# Antibody substitutions against a carrier domain-containing protein

Target, a carrier domain-containing protein from Eubacteriales: MDEILKILEKIKPGVDFSKENNLIEDHILDSFEMIQLVSEISDIYQIDITPVDITPDNFRSATSIYAFILDHQPARI

Starting antibody Fv, numbered sequentially along each chain: VH: QVQLVQSGAEVKKPGASVKVSCKAFGYTFTSYGIHWVRQAPGQGLEWVGWIYPYTGKTNYAQKFQGRVTMTRDTSISTAYMELSRLRSDDTAVYYCARAGLLLMEMDIWGQGTMVTVSS VL: DIQMTQSPSSVSASVGDRVTIACRASESVKFFLNWYQQRPGKAPQLLIYAASILQSGVPSRFSGSGSGTDFTLTINSLQPEDFATYYCQQVYSSSLTFGGGTKLEIK

Backbone model:
Amino acid sequence: MDEILKILEKIKPGVDFSKENNLIEDHILDSFEMIQLVSEISDIYQIDITPVDITPDNFRSATSIYAFILDHQPARI
Amino acid sequence: QVQLVQSGAEVKKPGASVKVSCKAFGYTFTSYGIHWVRQAPGQGLEWVGWIYPYTGKTNYAQKFQGRVTMTRDTSISTAYMELSRLRSDDTAVYYCARAGLLLMEMDIWGQGTMVTVSS
Amino acid sequence: DIQMTQSPSSVSASVGDRVTIACRASESVKFFLNWYQQRPGKAPQLLIYAASILQSGVPSRFSGSGSGTDFTLTINSLQPEDFATYYCQQVYSSSLTFGGGTKLEIK
Repeated sequence: MDEILKILEKIKPGVDFSKENNLIEDHILDSFEMIQLVSEISDIYQIDITPVDITPDNFRSATSIYAFILDHQPARI
Repeated sequence: QVQLVQSGAEVKKPGASVKVSCKAFGYTFTSYGIHWVRQAPGQGLEWVGWIYPYTGKTNYAQKFQGRVTMTRDTSISTAYMELSRLRSDDTAVYYCARAGLLLMEMDIWGQGTMVTVSS
Repeated sequence: DIQMTQSPSSVSASVGDRVTIACRASESVKFFLNWYQQRPGKAPQLLIYAASILQSGVPSRFSGSGSGTDFTLTINSLQPEDFATYYCQQVYSSSLTFGGGTKLEIK
């Protein structure tokens, strides 16, 4: 969770992403920032993000992004 | 009906500036970015830049940095591209296109504006 | 800037043929690649976004594949209206770039 907040702050400094729940609908992130976010998450967590995964439901908040990552990471023993 | 309507053709001399308008219809203008793309006669497509009307944020192709200014007037749902210090190789059709919300796809295109730069 | 190289620059084909058009990026663009069709005298039109997703209203004979640096547009069973110029475009970097185009001509 804290790592996701740091990624978001790197992409767009000066926003308290712990309090934002509508990143897309409230225009907090633009399309360039979204592409950067998807790329960072794919690289850092080593998950295969597909085009159908990029939805407001998955990316509207730090909490949504965290849940998305958990759902797409390989299972651990 | 979702559409983008651009201003009419322009003839300019080298060293002048041109400002092309792009008026949006049928959708929430501020929610979608606007790309500007040009095409010289007989040539391919070249990205000029992009503006996000909600904030006014811009990104320009490096080639045009310092010569292009993109603006918008949200009260009339219109984006503008101004190119200064024109030269003959700026002769092209200039398109505006709507950027998709999440993936930057150019899903709606204007009809194009011919800009001719000749001495 | 990320360079986008299309091949071939032109192709001659008959109605009913299957055609493939290649697009190569100078560095990975992941799946952030779009395809456009431009008929003579017209504005471009979106065919495919995110490498493989067909835009609404695009016939199923069009398909896109690839990721990273190598991408392909495939047209199955060419129709007369498919004779046009095709462009790929990366949207991964902050400076978007198009391929040089592939002109598809009737044989």

All structures and outcomes here are computed predictions, untested by experiment.

## Variant 1

Would heavy G100E / light F32L be a gain or a loss for binding?

Prediction: A loss, so the starting design remains the current lead. Heavy Gly100 in CDR-H3 hydrogen-bonds through its backbone to target Ser31, and light Phe32 in CDR-L1 rests on target Ile35 and Val38. The variant cannot be placed reliably on the target. Glutamate may crowd the backbone bond, or leucine may cover the hydrophobic patch less well.

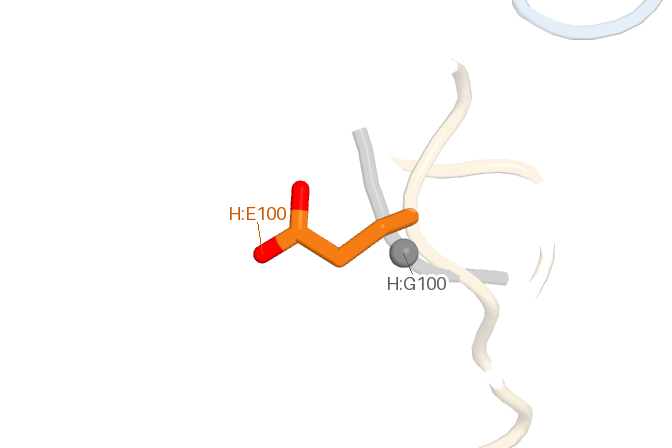
Heavy G100E is laid onto the earlier pose, with the old side chain gray and the new one orange; target residues, blue in other close-ups, are too distant to draw. In every panel, a dashed line is a polar contact in that particular model; the text counts only contacts that most of the models share.

## Variant 2

Is heavy M104I / light K30R an improvement over the current lead?

Prediction: No, it's a step backward. Heavy Met104 in CDR-H3 lies against target Ser31, Phe32 and Ile35, while light Lys30 in CDR-L1 touches target Ser39 and forms a salt bridge with Asp43. No dependable pose emerges. Since arginine keeps the charge, isoleucine's shape is the likelier problem, though the two effects are not separated.

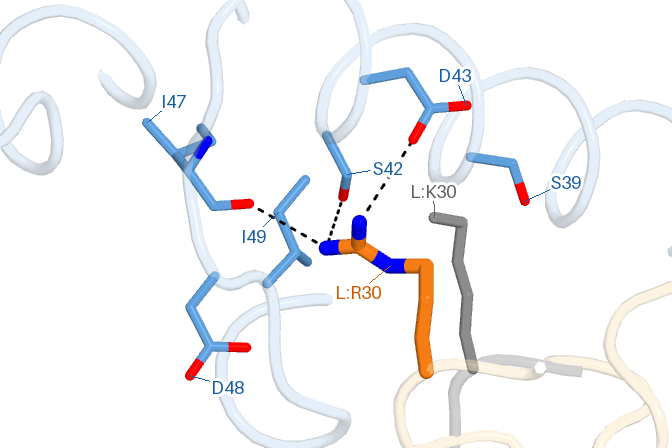
Light K30R is shown with target Ser39, Ser42, Asp43 and nearby residues.

## Variant 3

Would light F31L/Y92Q disrupt binding?

Prediction: No, binding looks undisturbed, and the current lead stays. In CDR-L1, light Leu31 keeps phenylalanine's contacts with target Ile49, Thr50, Pro51 and Ile54. In CDR-L3, light Gln92 keeps tyrosine's hydrogen bond to target Ser39 but loses its packing there. Light Lys30 gains a bond to that serine, while heavy Tyr52 stops packing against target His27, so the changes may offset one another.

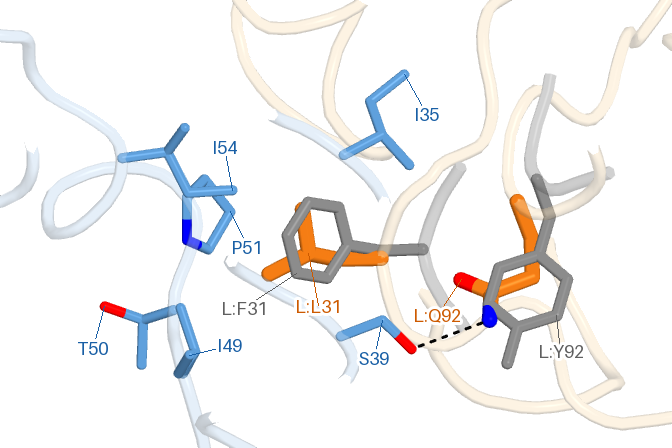
Light F31L/Y92Q is shown with target Ile35, Ser39, Ile49, Thr50, Pro51 and Ile54.

## Variant 4

Is it true that heavy M104P would impair recognition of the target?

Prediction: Not true; recognition would improve, and this becomes the current lead. Like methionine, heavy Pro104 touches Ser31, Phe32 and Ile35 on a target helix. Heavy His35 takes over from heavy Trp47 and Asn59 against target Phe32, and heavy Leu101 trades its backbone bond to target Ser31 for contact with Ile24. The gain belongs to this lone substitution, perhaps because proline's ring holds CDR-H3 in a shape that suits the helix.

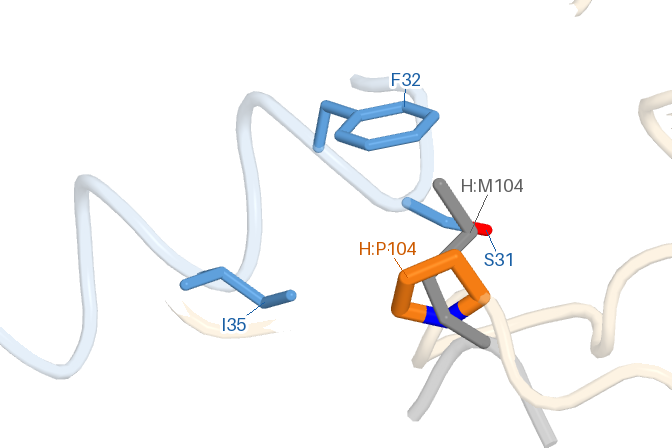
Heavy M104P is shown with target Ser31, Phe32 and Ile35.

## Variant 5

Does heavy G100L/P104S make a better, worse or equivalent binder?

Prediction: A far worse binder. In the current lead, heavy Gly100 only grazes target Ser31, and heavy Pro104 meets target Ser31, Phe32 and Ile35. The new contacts are too uncertain to describe. Serine gives up proline's rigidity and nonpolar surface, while leucine adds bulk where the loop may need glycine.

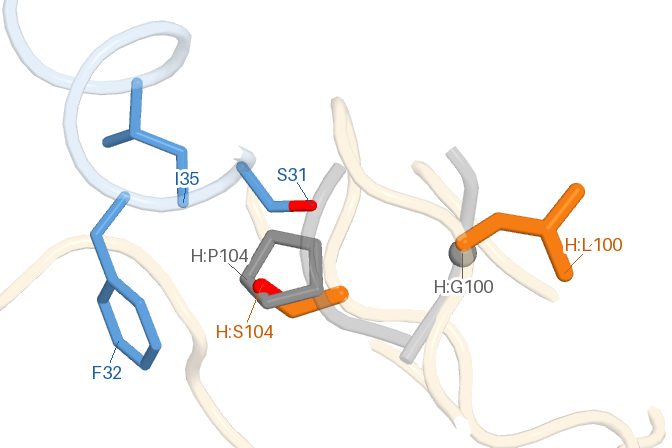
Heavy G100L/P104S is laid onto the earlier pose beside target Ser31, Phe32 and Ile35.

## Variant 6

Does binding rise after heavy H35G/Y52I?

Prediction: No, it falls sharply. Heavy His35 in CDR-H1 contacts target Phe32. Heavy Tyr52 in CDR-H2 hydrogen-bonds to target His27 and leans on both His27 and Asp30. The variant has no trustworthy pose, but glycine could leave a cavity, and isoleucine's side chain cannot hydrogen-bond to the polar target loop.

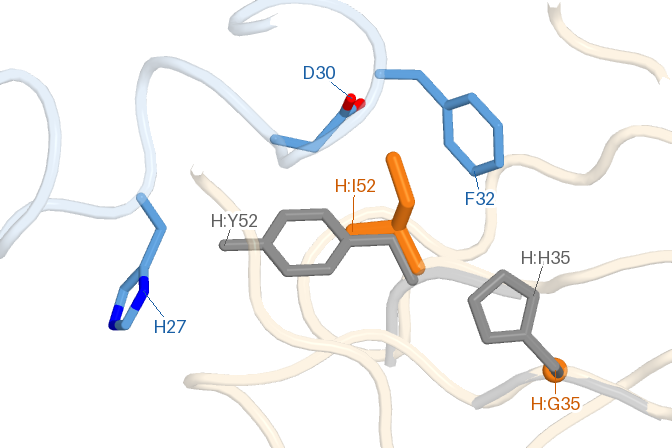
Heavy H35G/Y52I is laid onto the earlier pose beside target His27, Asp30 and Phe32.

## Variant 7

Would heavy Y52I/L102V be a gain or a loss for binding?

Prediction: A large loss. Heavy Tyr52, with its bond to target His27, is again removed. Heavy Leu102 in CDR-H3 reaches target Ile24, Ile54, Thr55 and Pro56, a largely nonpolar patch that the shorter valine may not fill. The variant's position on the target is unresolved. Two steep losses now share heavy Y52I, which casts suspicion on it without isolating it.

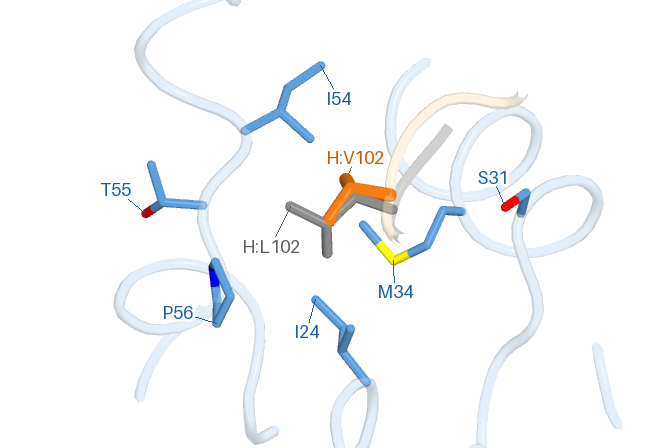
Heavy L102V is shown with target Ile24, Ser31, Met34, Ile54, Thr55 and Pro56.

## Variant 8

Is light K30R/L96P an improvement over the current lead?

Prediction: Yes, an improvement, and both substitutions carry forward. Light Arg30 keeps lysine's salt bridge with target Asp43, adds hydrogen bonds to Ser39 and Ser42, and lies against Ser39. Its broad guanidinium group seems suited to this polar stretch of helix. Light Pro96 in CDR-L3 retains leucine's contact with target Phe32 and may stiffen the loop, where light Tyr92 replaces Val91 against target Ile35. Either substitution could supply the gain.

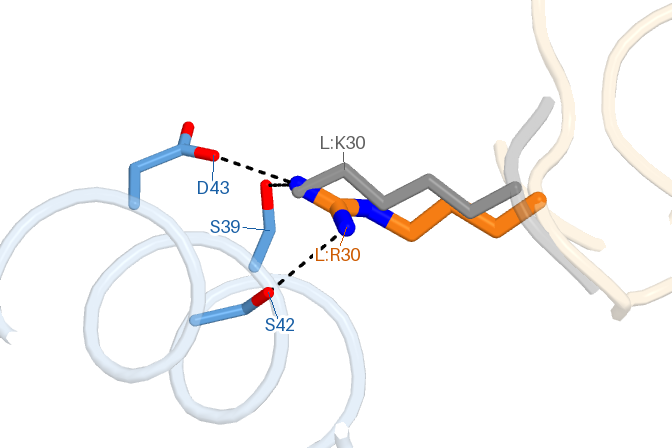
Light K30R is shown with target Ser39, Ser42 and Asp43.

## Variant 9

Would heavy H35Y / light F32S disrupt binding?

Prediction: Yes, severely. In the current lead, heavy His35 just brushes target Phe32, and light Phe32 covers target Ile35. No reliable arrangement is found for the variant. Tyrosine may be too large for histidine's space, and the small, polar serine would offer little to a hydrophobic isoleucine.

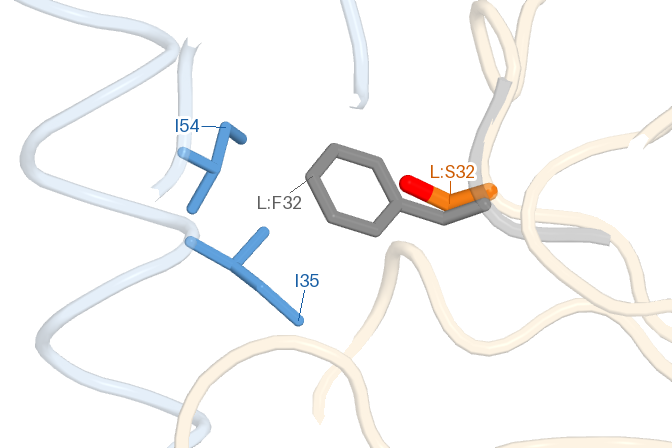
Light F32S is laid onto the earlier pose beside target Ile35 and Ile54.

## Variant 10

Is it true that heavy K57N / light R30Y would impair recognition?

Prediction: True, recognition would be impaired. Heavy Lys57 in CDR-H2 forms salt bridges with target Asp30 and Glu33, whereas asparagine makes no lasting contact. Light Tyr30 hydrogen-bonds to target Asp43 but loses arginine's salt bridge there and its bonds to Ser39 and Ser42. Removing positive charge opposite these acidic sites plausibly explains the loss.

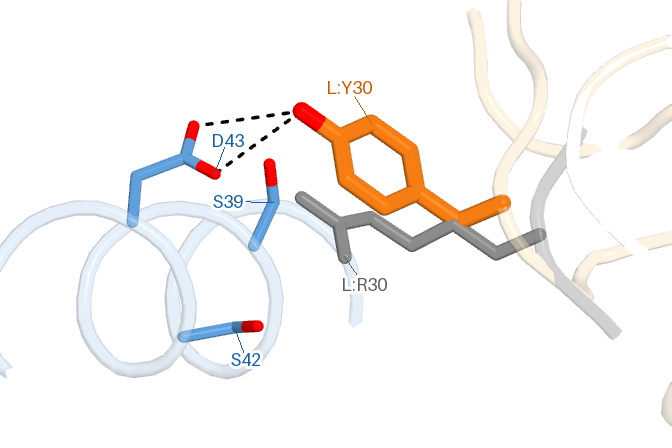
Light R30Y is shown with target Ser39, Ser42 and Asp43.

## Variant 11

Does heavy Y54F / light F31L make a better, worse or equivalent binder?

Prediction: A worse binder. Heavy Phe54 in CDR-H2 touches target His27 as tyrosine does. Light Leu31 holds target Thr50 and Pro51 but loses Ile54, while light Phe32 picks up target Pro51 and Ile54. Light Arg30 leaves target Ser39 and gains a salt bridge with Asp48, and light Tyr92 leaves target Ile35. Because light F31L is tolerated in variant 3, the cost may come from its changed surroundings or from the missing hydroxyl at heavy 54.

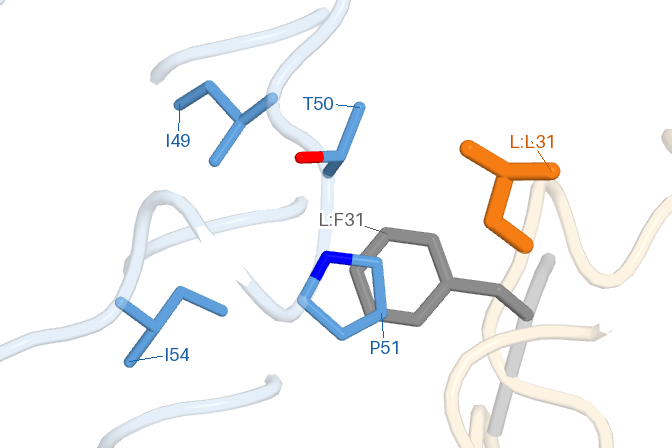
Light F31L is shown with target Ile49, Thr50, Pro51 and Ile54.

## Variant 12

Does binding rise after heavy Y54K/P104L?

Prediction: No, it falls steeply. Heavy Lys54 replaces ring packing on target His27 with hydrogen bonds to the backbone of Asp26 and His27. Heavy Tyr52 also shifts to the backbone of target His27, and heavy Leu102 loses target Thr55. Heavy Leu104 touches target Ser31, Phe32 and Ile35, where proline in the current lead touches only Ile35. These contacts do not explain so large a drop; losing proline's restraint on the loop might.

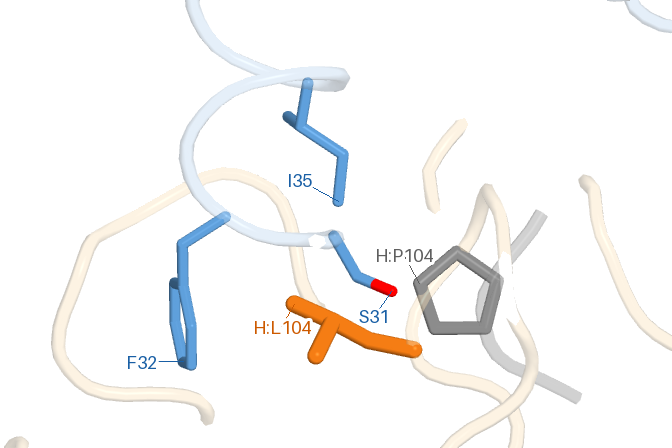
Heavy P104L is shown with target Ser31, Phe32 and Ile35.

## Variant 13

Would light F32Y/Y92F be a gain or a loss for binding?

Prediction: A gain, making this the current lead. One ring acquires a hydroxyl, the other sheds one, and both stay against target Ile35. Light Phe92 lacks tyrosine's hydrogen bond to target Ser39, and light Arg30 loses its contacts with target Ser39 and its salt bridge with Asp43. Heavy Leu101 gains contact with target Ser31. The contacts offer no clear reason for the improvement.

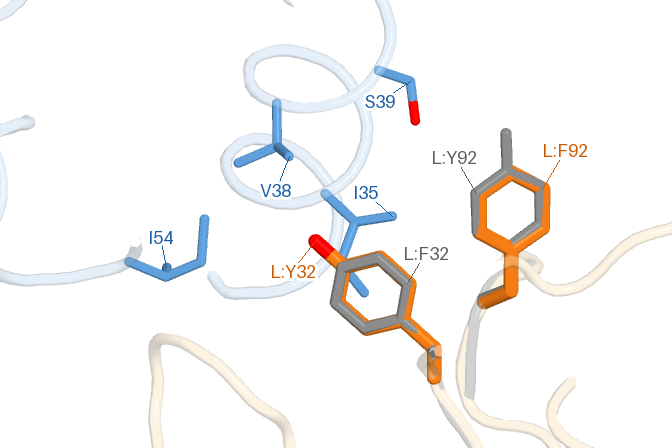
Light F32Y/Y92F is shown with target Ile35, Val38, Ser39 and Ile54.

## Variant 14

Is heavy G33D/Y52D an improvement over the current lead?

Prediction: Yes, an improvement, and both substitutions are kept. Heavy Asp33 in CDR-H1 hydrogen-bonds to target Ser31, where glycine has no stable contact. Heavy Asp52 preserves tyrosine's hydrogen bond and packing with target His27 but no longer touches Asp30. Heavy Thr30 adds a backbone bond to target His27, heavy Tyr54 reaches target Asp26, and heavy His35 regains target Phe32, although heavy Leu101 loses packing. A better hydrogen-bond network may account for the gain, with neither aspartate isolated as the cause.

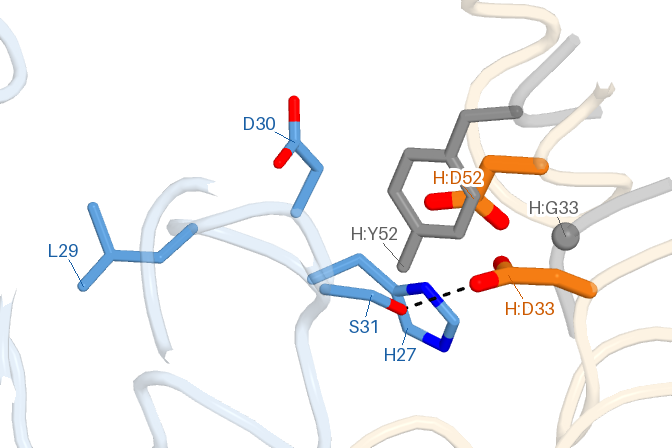
Heavy G33D/Y52D is shown with target His27, Leu29, Asp30 and Ser31.

## Variant 15

Would heavy T30L/T55H disrupt binding?

Prediction: Yes, binding weakens, and the current lead stands. Heavy Leu30 in CDR-H1 keeps the backbone bond to target His27, and heavy His55 in CDR-H2 presses against that histidine, which threonine scarcely reaches. Heavy Leu103 gains target Ile54. However, heavy His35 and Trp50 lose target Phe32, and heavy Lys57 stops packing against target Asp30, which may outweigh the additions.

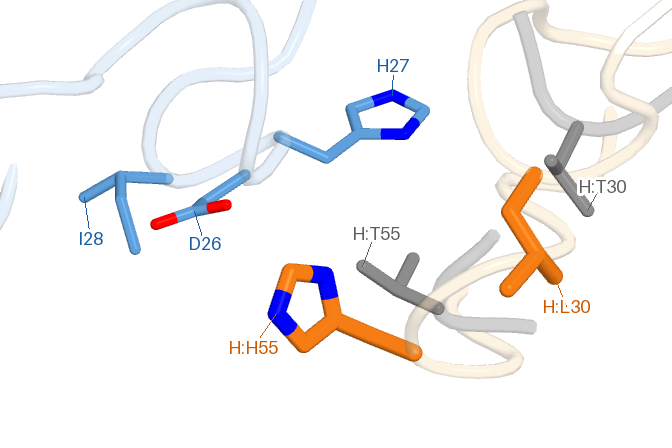
Heavy T30L/T55H is shown with target Asp26, His27 and Ile28.

## The resulting design

Variant 14 is the best overall and is predicted to bind far better than the start. It carries heavy G33D/Y52D/M104P and light K30R/F32Y/Y92F/L96P.

Its sequence: VH: QVQLVQSGAEVKKPGASVKVSCKAFGYTFTSYDIHWVRQAPGQGLEWVGWIDPYTGKTNYAQKFQGRVTMTRDTSISTAYMELSRLRSDDTAVYYCARAGLLLPEMDIWGQGTMVTVSS VL: DIQMTQSPSSVSASVGDRVTIACRASESVRFYLNWYQQRPGKAPQLLIYAASILQSGVPSRFSGSGSGTDFTLTINSLQPEDFATYYCQQVFSSSPTFGGGTKLEIK

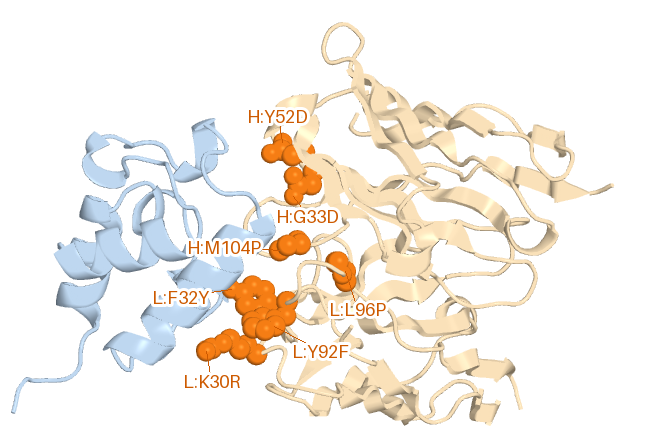
The final complex shows the target in pale blue and the binder in pale orange, with side chains that differ from the start as orange spheres.

## What this target wants from a binder

The predictions favor nonpolar cover for the helix bearing target Phe32 and Ile35. Proline at heavy 104 is the only substitution shown to help alone. Heavy His35 and Trp50 and light Pro96 also meet target Phe32, while aromatic rings at light 32 and 92 meet target Ile35. Nearby, heavy Leu102 and light Phe31 supply hydrophobic bulk around target Ile54.

At the polar sites, they favor hydrogen-bond partners for target Ser31 and His27, here aspartates at heavy 33 and 52. They also favor positive charge: heavy Lys57 facing target Asp30 and Glu33, and light Arg30, which in the final model again reaches target Ser39 and Asp43 as well as Ser42.

They disfavor replacing heavy Gly100, His35 or Pro104, putting isoleucine at heavy 52, shrinking heavy 102 or light 32, and removing those positive charges. Each warning rests on paired substitutions, so individual blame is uncertain. Extra contacts alone do not ensure better predicted binding.